# Designing a minibinder for Alistipes adenylate kinase

Target, adenylate kinase from Alistipes: MINIVLFGAPGCGKGTQAQRLKEHYGIDHVSTGEVIRDEIRRGTELGRSMEQYIREGRLAPDEIVIGMIANYVAGHKEAKGCIFDGFPRTTVQAEEFDRILAGHGLKVDIMVDIHVPEEELVKRILLRGKDSGRADDASEEVIRGRLDVYRKQTAVVADYYASQNKYASVDGVGTMDEVFGRIAAVIDGLK

Starting binder: QFTFKDLLRQMPPDYDDTRKEILEAAKNGDYKEAGMLVYLFAMENGEQYDPKELLRAFLDWVASQ

Structure prediction before any mutation:
């Protein structure tokens, strides 16, 4: 049973790595977006509540998202484990997540943070923008702003899990196989 | 101002599948689905994007089609 919180800045290849980890360890992969989409599509009470916030263009309160995560955990407690992607994103969410897991005899085993230097991420994102006809200083400034926001959000969650000795930073530079091998080494070290 | 095309250009590679899904839903006339996906992107990137503004940009683009 292995429960992983997976982090990586935009452009780091996190989605590809999550899929490979799912296949390699036989564990689930779930993102906050997927949980929300599923609740909405199934027409659950929380899904209908979320639809109201979407209709109004307002951010839903944390309680709705946390409730959806609790529902997911309750429905998947027999799994070999899960990769959690896109949550927790705050200390409050991390504390609630730990409580939800503990209520089912589960825990976060490790937070894996895929680190790619900002200049590499900027280059990757600008190359995509070049394909769509825009690669200028204004676009670069927007990209760097987004990376700064991500870094600040990640730092808060990283501090929370590091205080529990549950944090690992992994070098995200290299081929997908090289990066996967580094992540797998961390997970395998947990035994 | 900020347009839906601006959003599509700025979405990072991690969201390539989401970007394609938004465009496919919109192409099929499923604007409820496309709008939900735009909102979810905005929610995940809330310090950079206001969900109300992104949804408005999407709806403006829909009206122009």
């Amino acid at each position: 049973m292995i429960n992983i919180v997976l982090f990586g800045a935009p452009g780091c290849g996190k989605g590809t790595q999550a899929q490979r980890l799912k296949e390699h360890y036989g564990i689930d992969h779930v993102s906050t977006g997927e949980v929300i989409r599923d609740e909405i599509r199934r027409g659950t009470e929380l899904g209908r509540s979320m639809e109201q916030y979407i209709r109004e263009g307002r951010l839903a309160p944390d309680e709705i998202v946390i409730g959806m995560i609790a529902n997911y955990v309750a429905g998947h407690k027999e799994a070999k484990g899960c990769i959690f992607d896109g949550f927790p994103r705050t200390t409050v969410q991390a504390e609630e997540f730990d409580r939800i897991l503990a209520g089912h005899g589960l825990k976060v085993d490790i937070m894996v943070d895929i680190h790619v230097p900002e200049e590499e991420l900027v280059k990757r994102i600008l190359l995509r923008g070049k394909d769509s006809g825009r690669a200028d200083d204004a676009s670069e400034e927007v990209i760097r702003g987004r990376l700064d926001v991500y870094r600040k959000q990640t730092a808060v969650v990283a501090d929370y899990y590091a205080s529990q000795n549950k944090y690992a930073s992994v070098d995200g530079v290299g081929t997908m196989d090289e990066v996967f091998g580094r992540i797998a080494a961390v997970i395998d070290g947990l035994k | 101002q900020f347009t839906f095309k601006d959003l599509l250009r700025q979405m990072p590679p991690d969201y390539d599948d989401t970007r394609k899904e938004i465009l496919e839903a919109a192409k099929n006339g499923d604007y409820k689905e496309a709008g939900m996906l735009v909102y979810l992107f905005a929610m995940e990137n809330g310090e950079q994007y206001d969900p109300k503004e992104l949804l408005r940009a999407f709806l403006d683009w829909v009206a122009s089609q």

All structures and binding outcomes here are predictions from modeled complexes, not measurements.

## Step 1: D14N + Y39L

Problem: How does the starting binder, our first reference, respond to D14N + Y39L?

Solution: Predicted affinity decreases sharply, and the model cannot place the variant reliably. Binder D14 lay against target G11, while Y39 touched target I54, G57 and R58 and hydrogen-bonded to the backbone of R58 and A60. Leucine lacks tyrosine's ring and hydroxyl, but either mutation could be responsible.

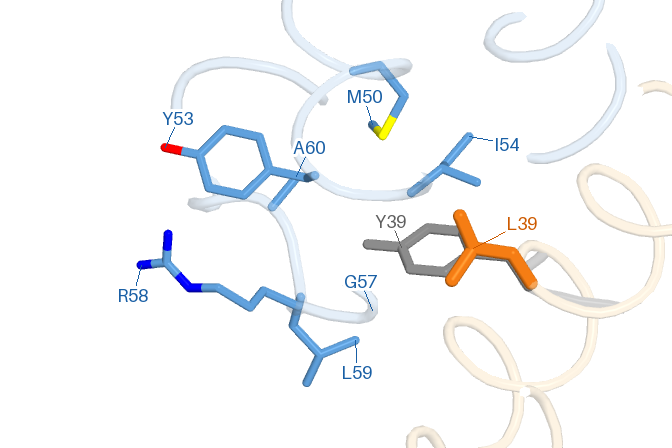
Y39L near target I54, R58 and A60, overlaid on the earlier pose, with the old side chain gray, the new one orange and target residues blue. Throughout, dashed lines are the polar contacts of just the one model drawn; the text goes by what most predictions agree on, which may be fewer bonds.

## Step 2: E21V + Y39L

Problem: What happens with E21V + Y39L?

Solution: This variant is also far less likely to bind, by the model, and its placement is uncertain. Valine cannot make binder E21's salt bridge to target R37. The shared Y39L is the likeliest cause of both setbacks, though it is never tested alone.

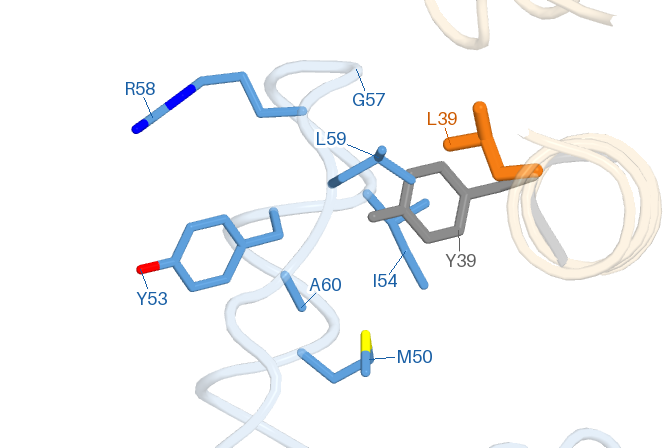
Y39L overlaid on the earlier pose, beside target M50, I54 and L59.

## Step 3: L59R

Problem: What does L59R do in the binder's fourth helix?

Solution: It is predicted to improve binding and becomes the reference. The leucine had no consistent target contact, and the arginine only grazes target R55. Elsewhere, binder L8 and R19 gain contacts with target R134, so the benefit may be indirect.

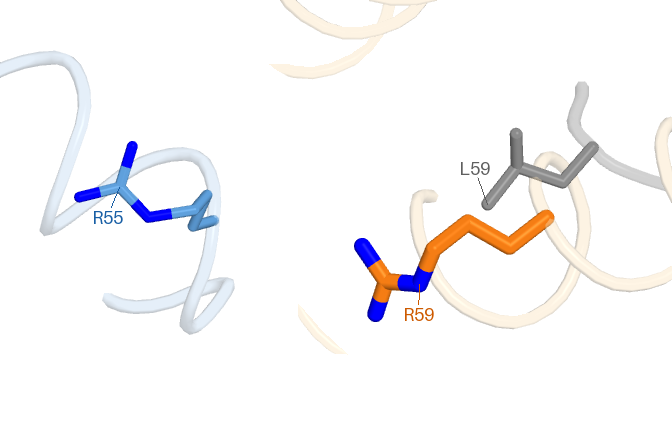
L59R near target R55.

## Step 4: K52E

Problem: How does reversing a charge with K52E affect binding?

Solution: The predicted effect is negative. Binder K52 rested against target G57, sharing a backbone hydrogen bond, whereas glutamate only brushes it. The new contacts with target R134 also vanish, suggesting a disturbance beyond this site.

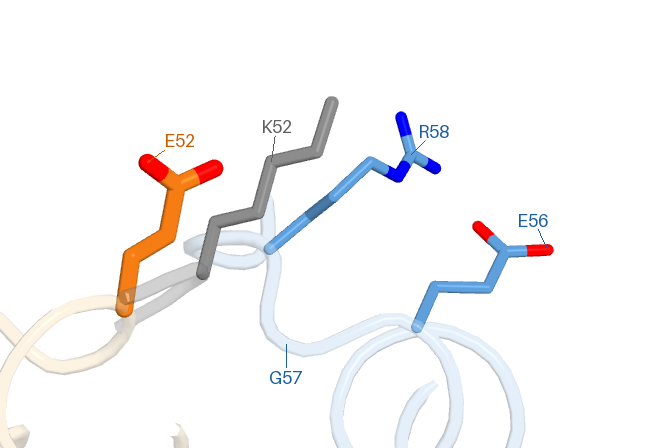
K52E beside target E56, G57 and R58.

## Step 5: E44K

Problem: What follows from E44K in the binder's third helix?

Solution: The variant comes out behind in the prediction. Both side chains make only glancing contact with target R89, but a positive lysine probably suits that arginine's surroundings less than an acid does.

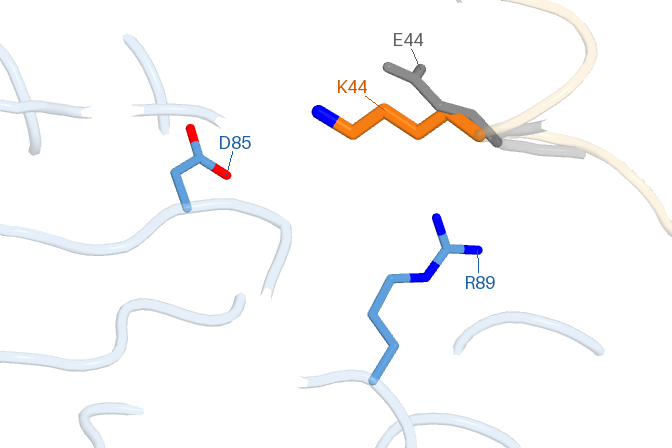
E44K near target D85 and R89.

## Step 6: M36L + K52E

Problem: What if the binder takes M36L + K52E together?

Solution: Predicted affinity increases, making this the reference. Binder M36 touched target R37, I40 and I54; leucine keeps only R37. Binder E52 now lies against target R58 and hydrogen-bonds to the backbone of target L59, which binder Y39 also reaches.

Since K52E alone was unfavorable, the shorter residue at 36 may let the binder settle into a position that suits glutamate.

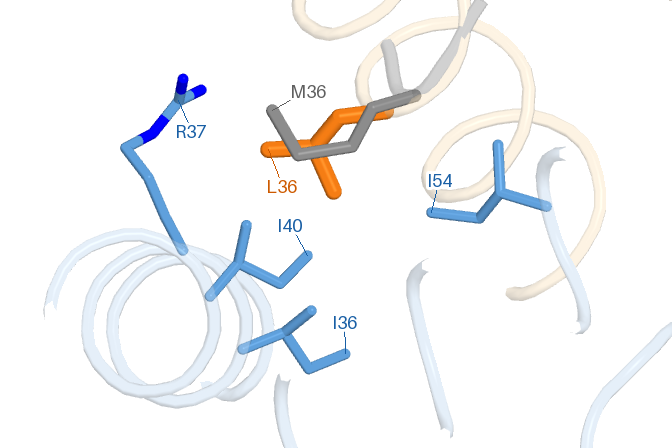
M36L among target I36, R37, I40 and I54.

## Step 7: P13A + D14N + D17R + E47H

Problem: How does the binder fare with P13A + D14N + D17R + E47H?

Solution: The set is predicted to impair binding. Binder P13 nestled against target I125, G129, S139 and I143, while alanine makes only light contact. Binder D14 and D17 lose their salt bridges to target R146 and R128, respectively. H47 adds contact with target Q153, apparently too little to compensate. The individual costs cannot be separated.

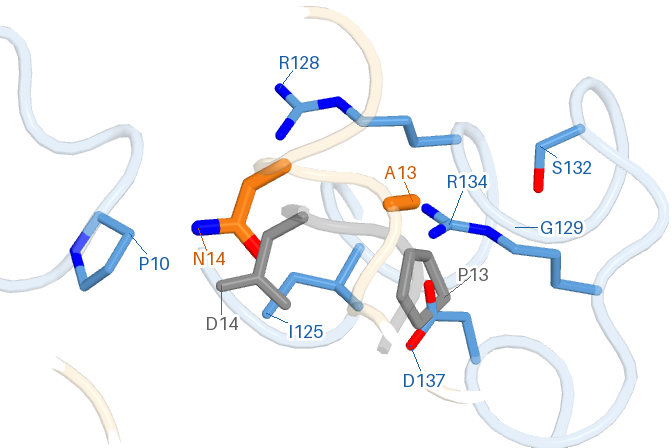
P13A and D14N near target P10, I125, R128 and G129.

## Step 8: E44D

Problem: Does shortening an acid with E44D matter?

Solution: Predicted affinity is essentially unchanged, and the reference stays. Binder E44 hydrogen-bonded through its backbone to target R89, whereas aspartate forms a salt bridge with it. Either acid seems acceptable here.

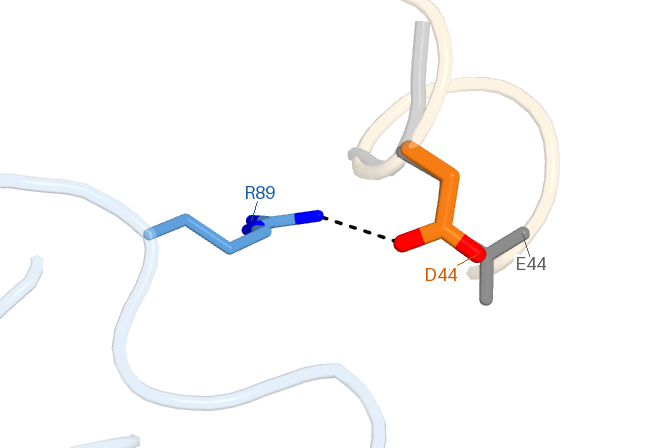
E44D beside target R89.

## Step 9: L36F + Y39F + E47Q + E52L

Problem: What is the effect of L36F + Y39F + E47Q + E52L?

Solution: The predicted effect is strongly negative, with no dependable placement of the binder. Position 36 gains bulk beside target R37, and 47 loses its charge beside target V149. Positions 39 and 52 lose the polar groups that could hydrogen-bond to target A60 and L59. Any of these might contribute.

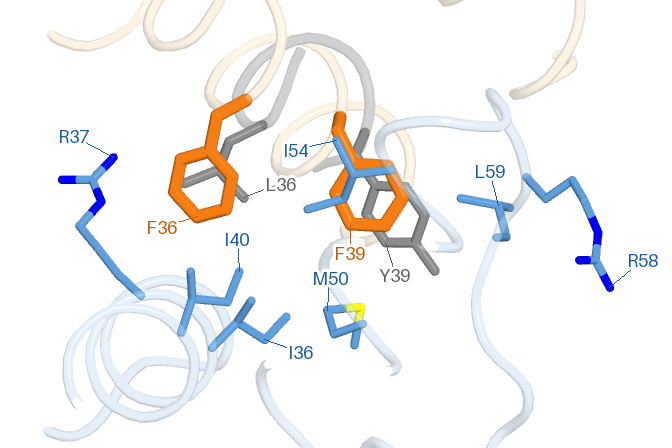
Y39F and L36F near target R37, M50, I54 and L59.

## Step 10: E33R

Problem: How does the binder's third helix respond to E33R?

Solution: The variant falls far behind in the prediction. Binder E33 formed a salt bridge with target R37, while arginine finds no lasting partner. The binder shifts, and D14 loses its bridge to target R146. The acid probably helps hold the whole pose.

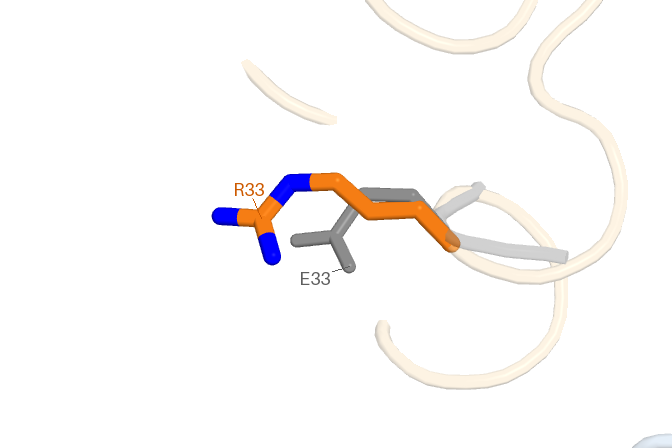
E33R with the old binder overlaid on the new pose and no target residue close enough to draw.

## Step 11: A26V + E44D + D50N + E53R

Problem: Where does A26V + E44D + D50N + E53R leave the binder?

Solution: It is more likely to bind, by the model, and becomes the reference. Binder D44 again bridges to target R89, but that made no difference alone. Positions 26, 50 and 53 have no persistent target contact before or after, so the contacts do not explain the gain.

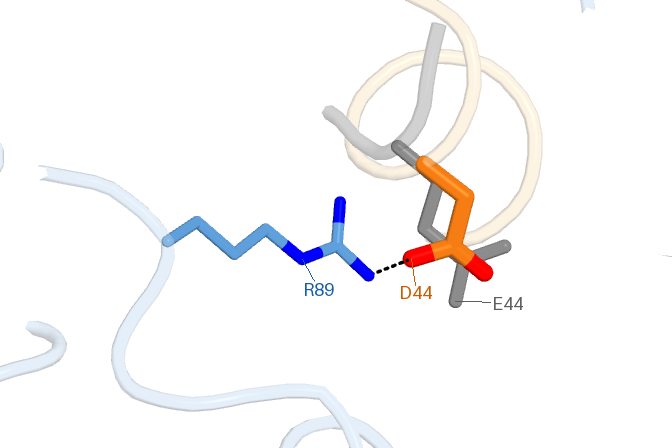
E44D next to target R89.

## Step 12: L55F

Problem: What does a larger hydrophobic residue, L55F, do in the fourth helix?

Solution: Predicted affinity drops steeply. Binder L55 fitted against target G57, R58 and L59. Phenylalanine loses the last of these, and binder R59 loses touch with target E56. The ring probably fits this loop poorly.

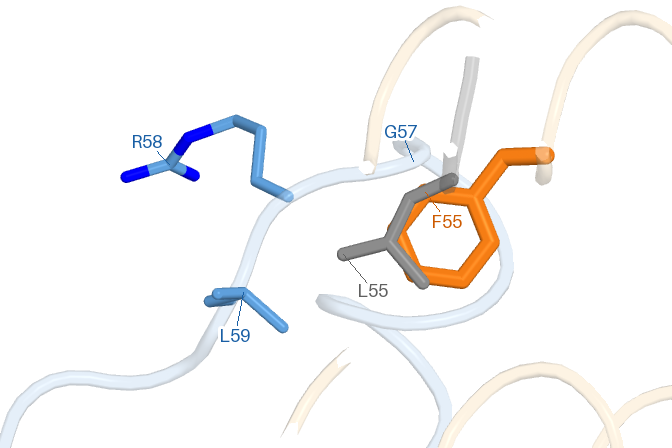
L55F against target G57, R58 and L59.

## Step 13: L55I + R56L

Problem: And how does L55I + R56L compare with the reference?

Solution: The pair is predicted to impair binding severely. Binder I55 retains only target G57, and binder R59 again leaves target E56, although L56 touches G57 more firmly than arginine did. Together with step 12, this suggests that leucine's shape matters at 55, though R56L may share the cost.

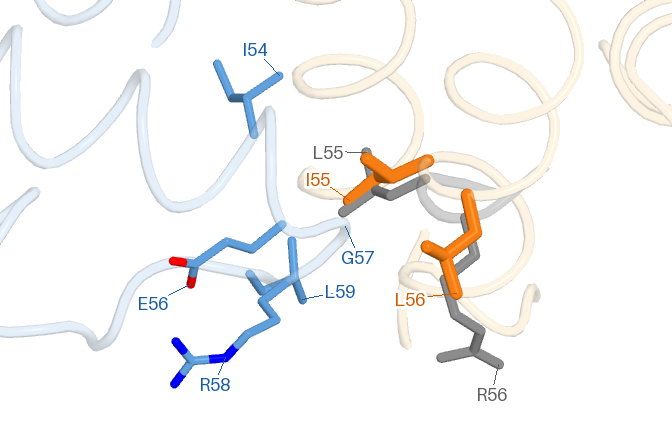
L55I and R56L near target E56, G57, R58 and L59.

## Step 14: R19D

Problem: What happens with R19D in the binder's second helix?

Solution: The binder becomes much less likely to bind, by the model. Aspartate replaces a like-charge approach to target R134 with a salt bridge, which looks attractive. However, binder E47 and Q48 lose their packing against target V149 and R146. The local gain may pull the binder away from other contacts.

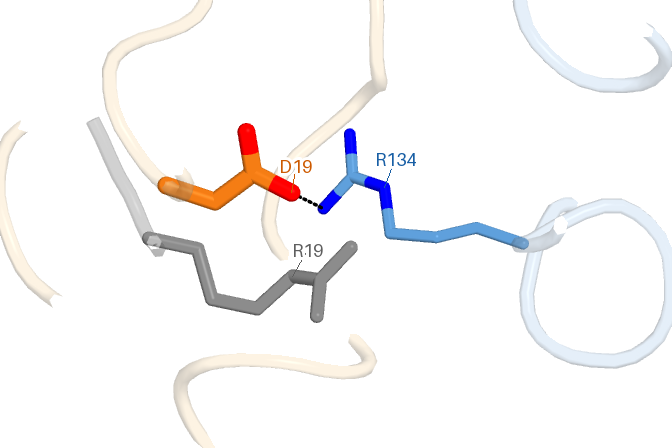
R19D beside target R134.

## Step 15: D16N

Problem: Does removing a charge with D16N change anything?

Solution: The variant comes out about level in the prediction and is not kept. Binder position 16 retains its hydrogen bond to target S132 and trades its salt bridge with R134 for a hydrogen bond. A neutral polar group appears sufficient.

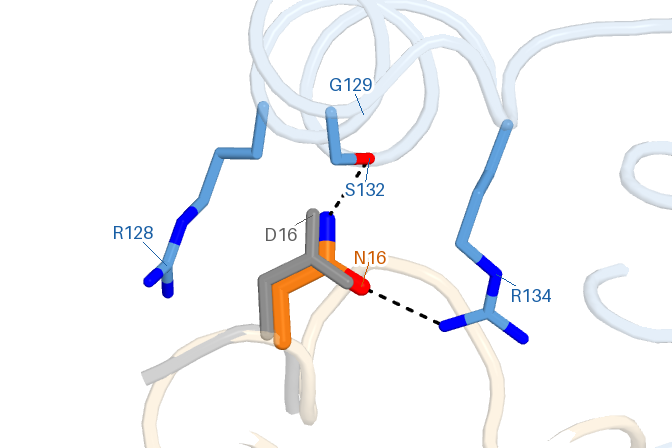
D16N near target S132 and R134.

## Step 16: G35M + Q48S

Problem: What comes of G35M + Q48S in the third helix?

Solution: The predicted effect is large and negative. Binder M35 meets target I54 more fully than glycine did. But binder Q48 lay along target G145 and R146, hydrogen-bonding to the latter's backbone, and serine hardly reaches R146. Either lost reach or crowding by methionine could be responsible.

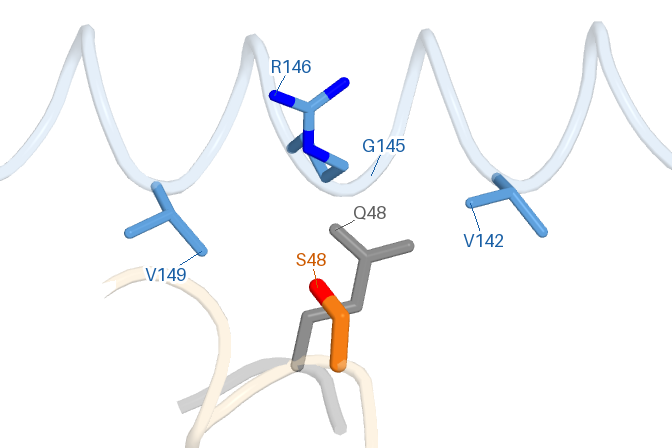
Q48S near target G145, R146 and V149.

## Step 17: D14N

Problem: What does D14N do on its own?

Solution: Predicted affinity decreases. Asparagine preserves the contact with target I125 but loses the salt bridge to R146, even as binder Y49 gains a hydrogen bond there. Unlike at binder position 16, the charge itself seems to matter.

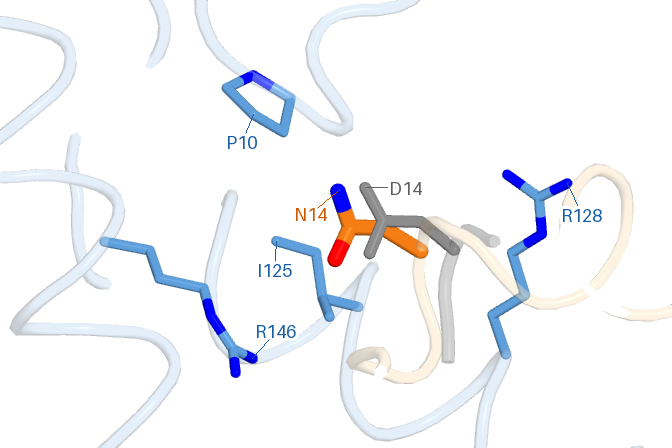
D14N near target I125 and R146.

## What this target wants

The best design is the reference from step 11, carrying A26V + M36L + E44D + D50N + K52E + E53R + L59R. It comes out far ahead of the start in the prediction, with a confidently modeled interface.

Final binder: QFTFKDLLRQMPPDYDDTRKEILEAVKNGDYKEAGLLVYLFAMDNGEQYNPERLLRAFRDWVASQ

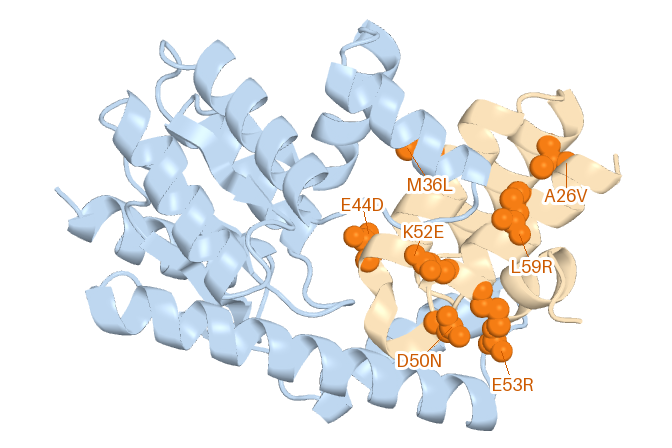
The final complex, with the target pale blue, the binder pale orange and mutated side chains as orange spheres.

The predictions favor binder acids facing the target's arginines: D14 at R146, E33 at R37, and either acid at 44 near R89. Binder D17 also pairs with target R128, though it is never changed alone, while position 16 accepts a neutral amide.

Along target residues 54 to 60, the model favors binder L55, R59 and probably Y39, with E52 favored when accompanied by L36. Binder P13 against target I125 and Q48 along target R146 also seem worth keeping, on evidence from combined mutations.

The predictions argue against positive charges at binder positions 33 and 44, a neutral amide at 14, and an aromatic ring at 55. They also disfavor aspartate at 19, where a new salt bridge comes with lost contacts elsewhere.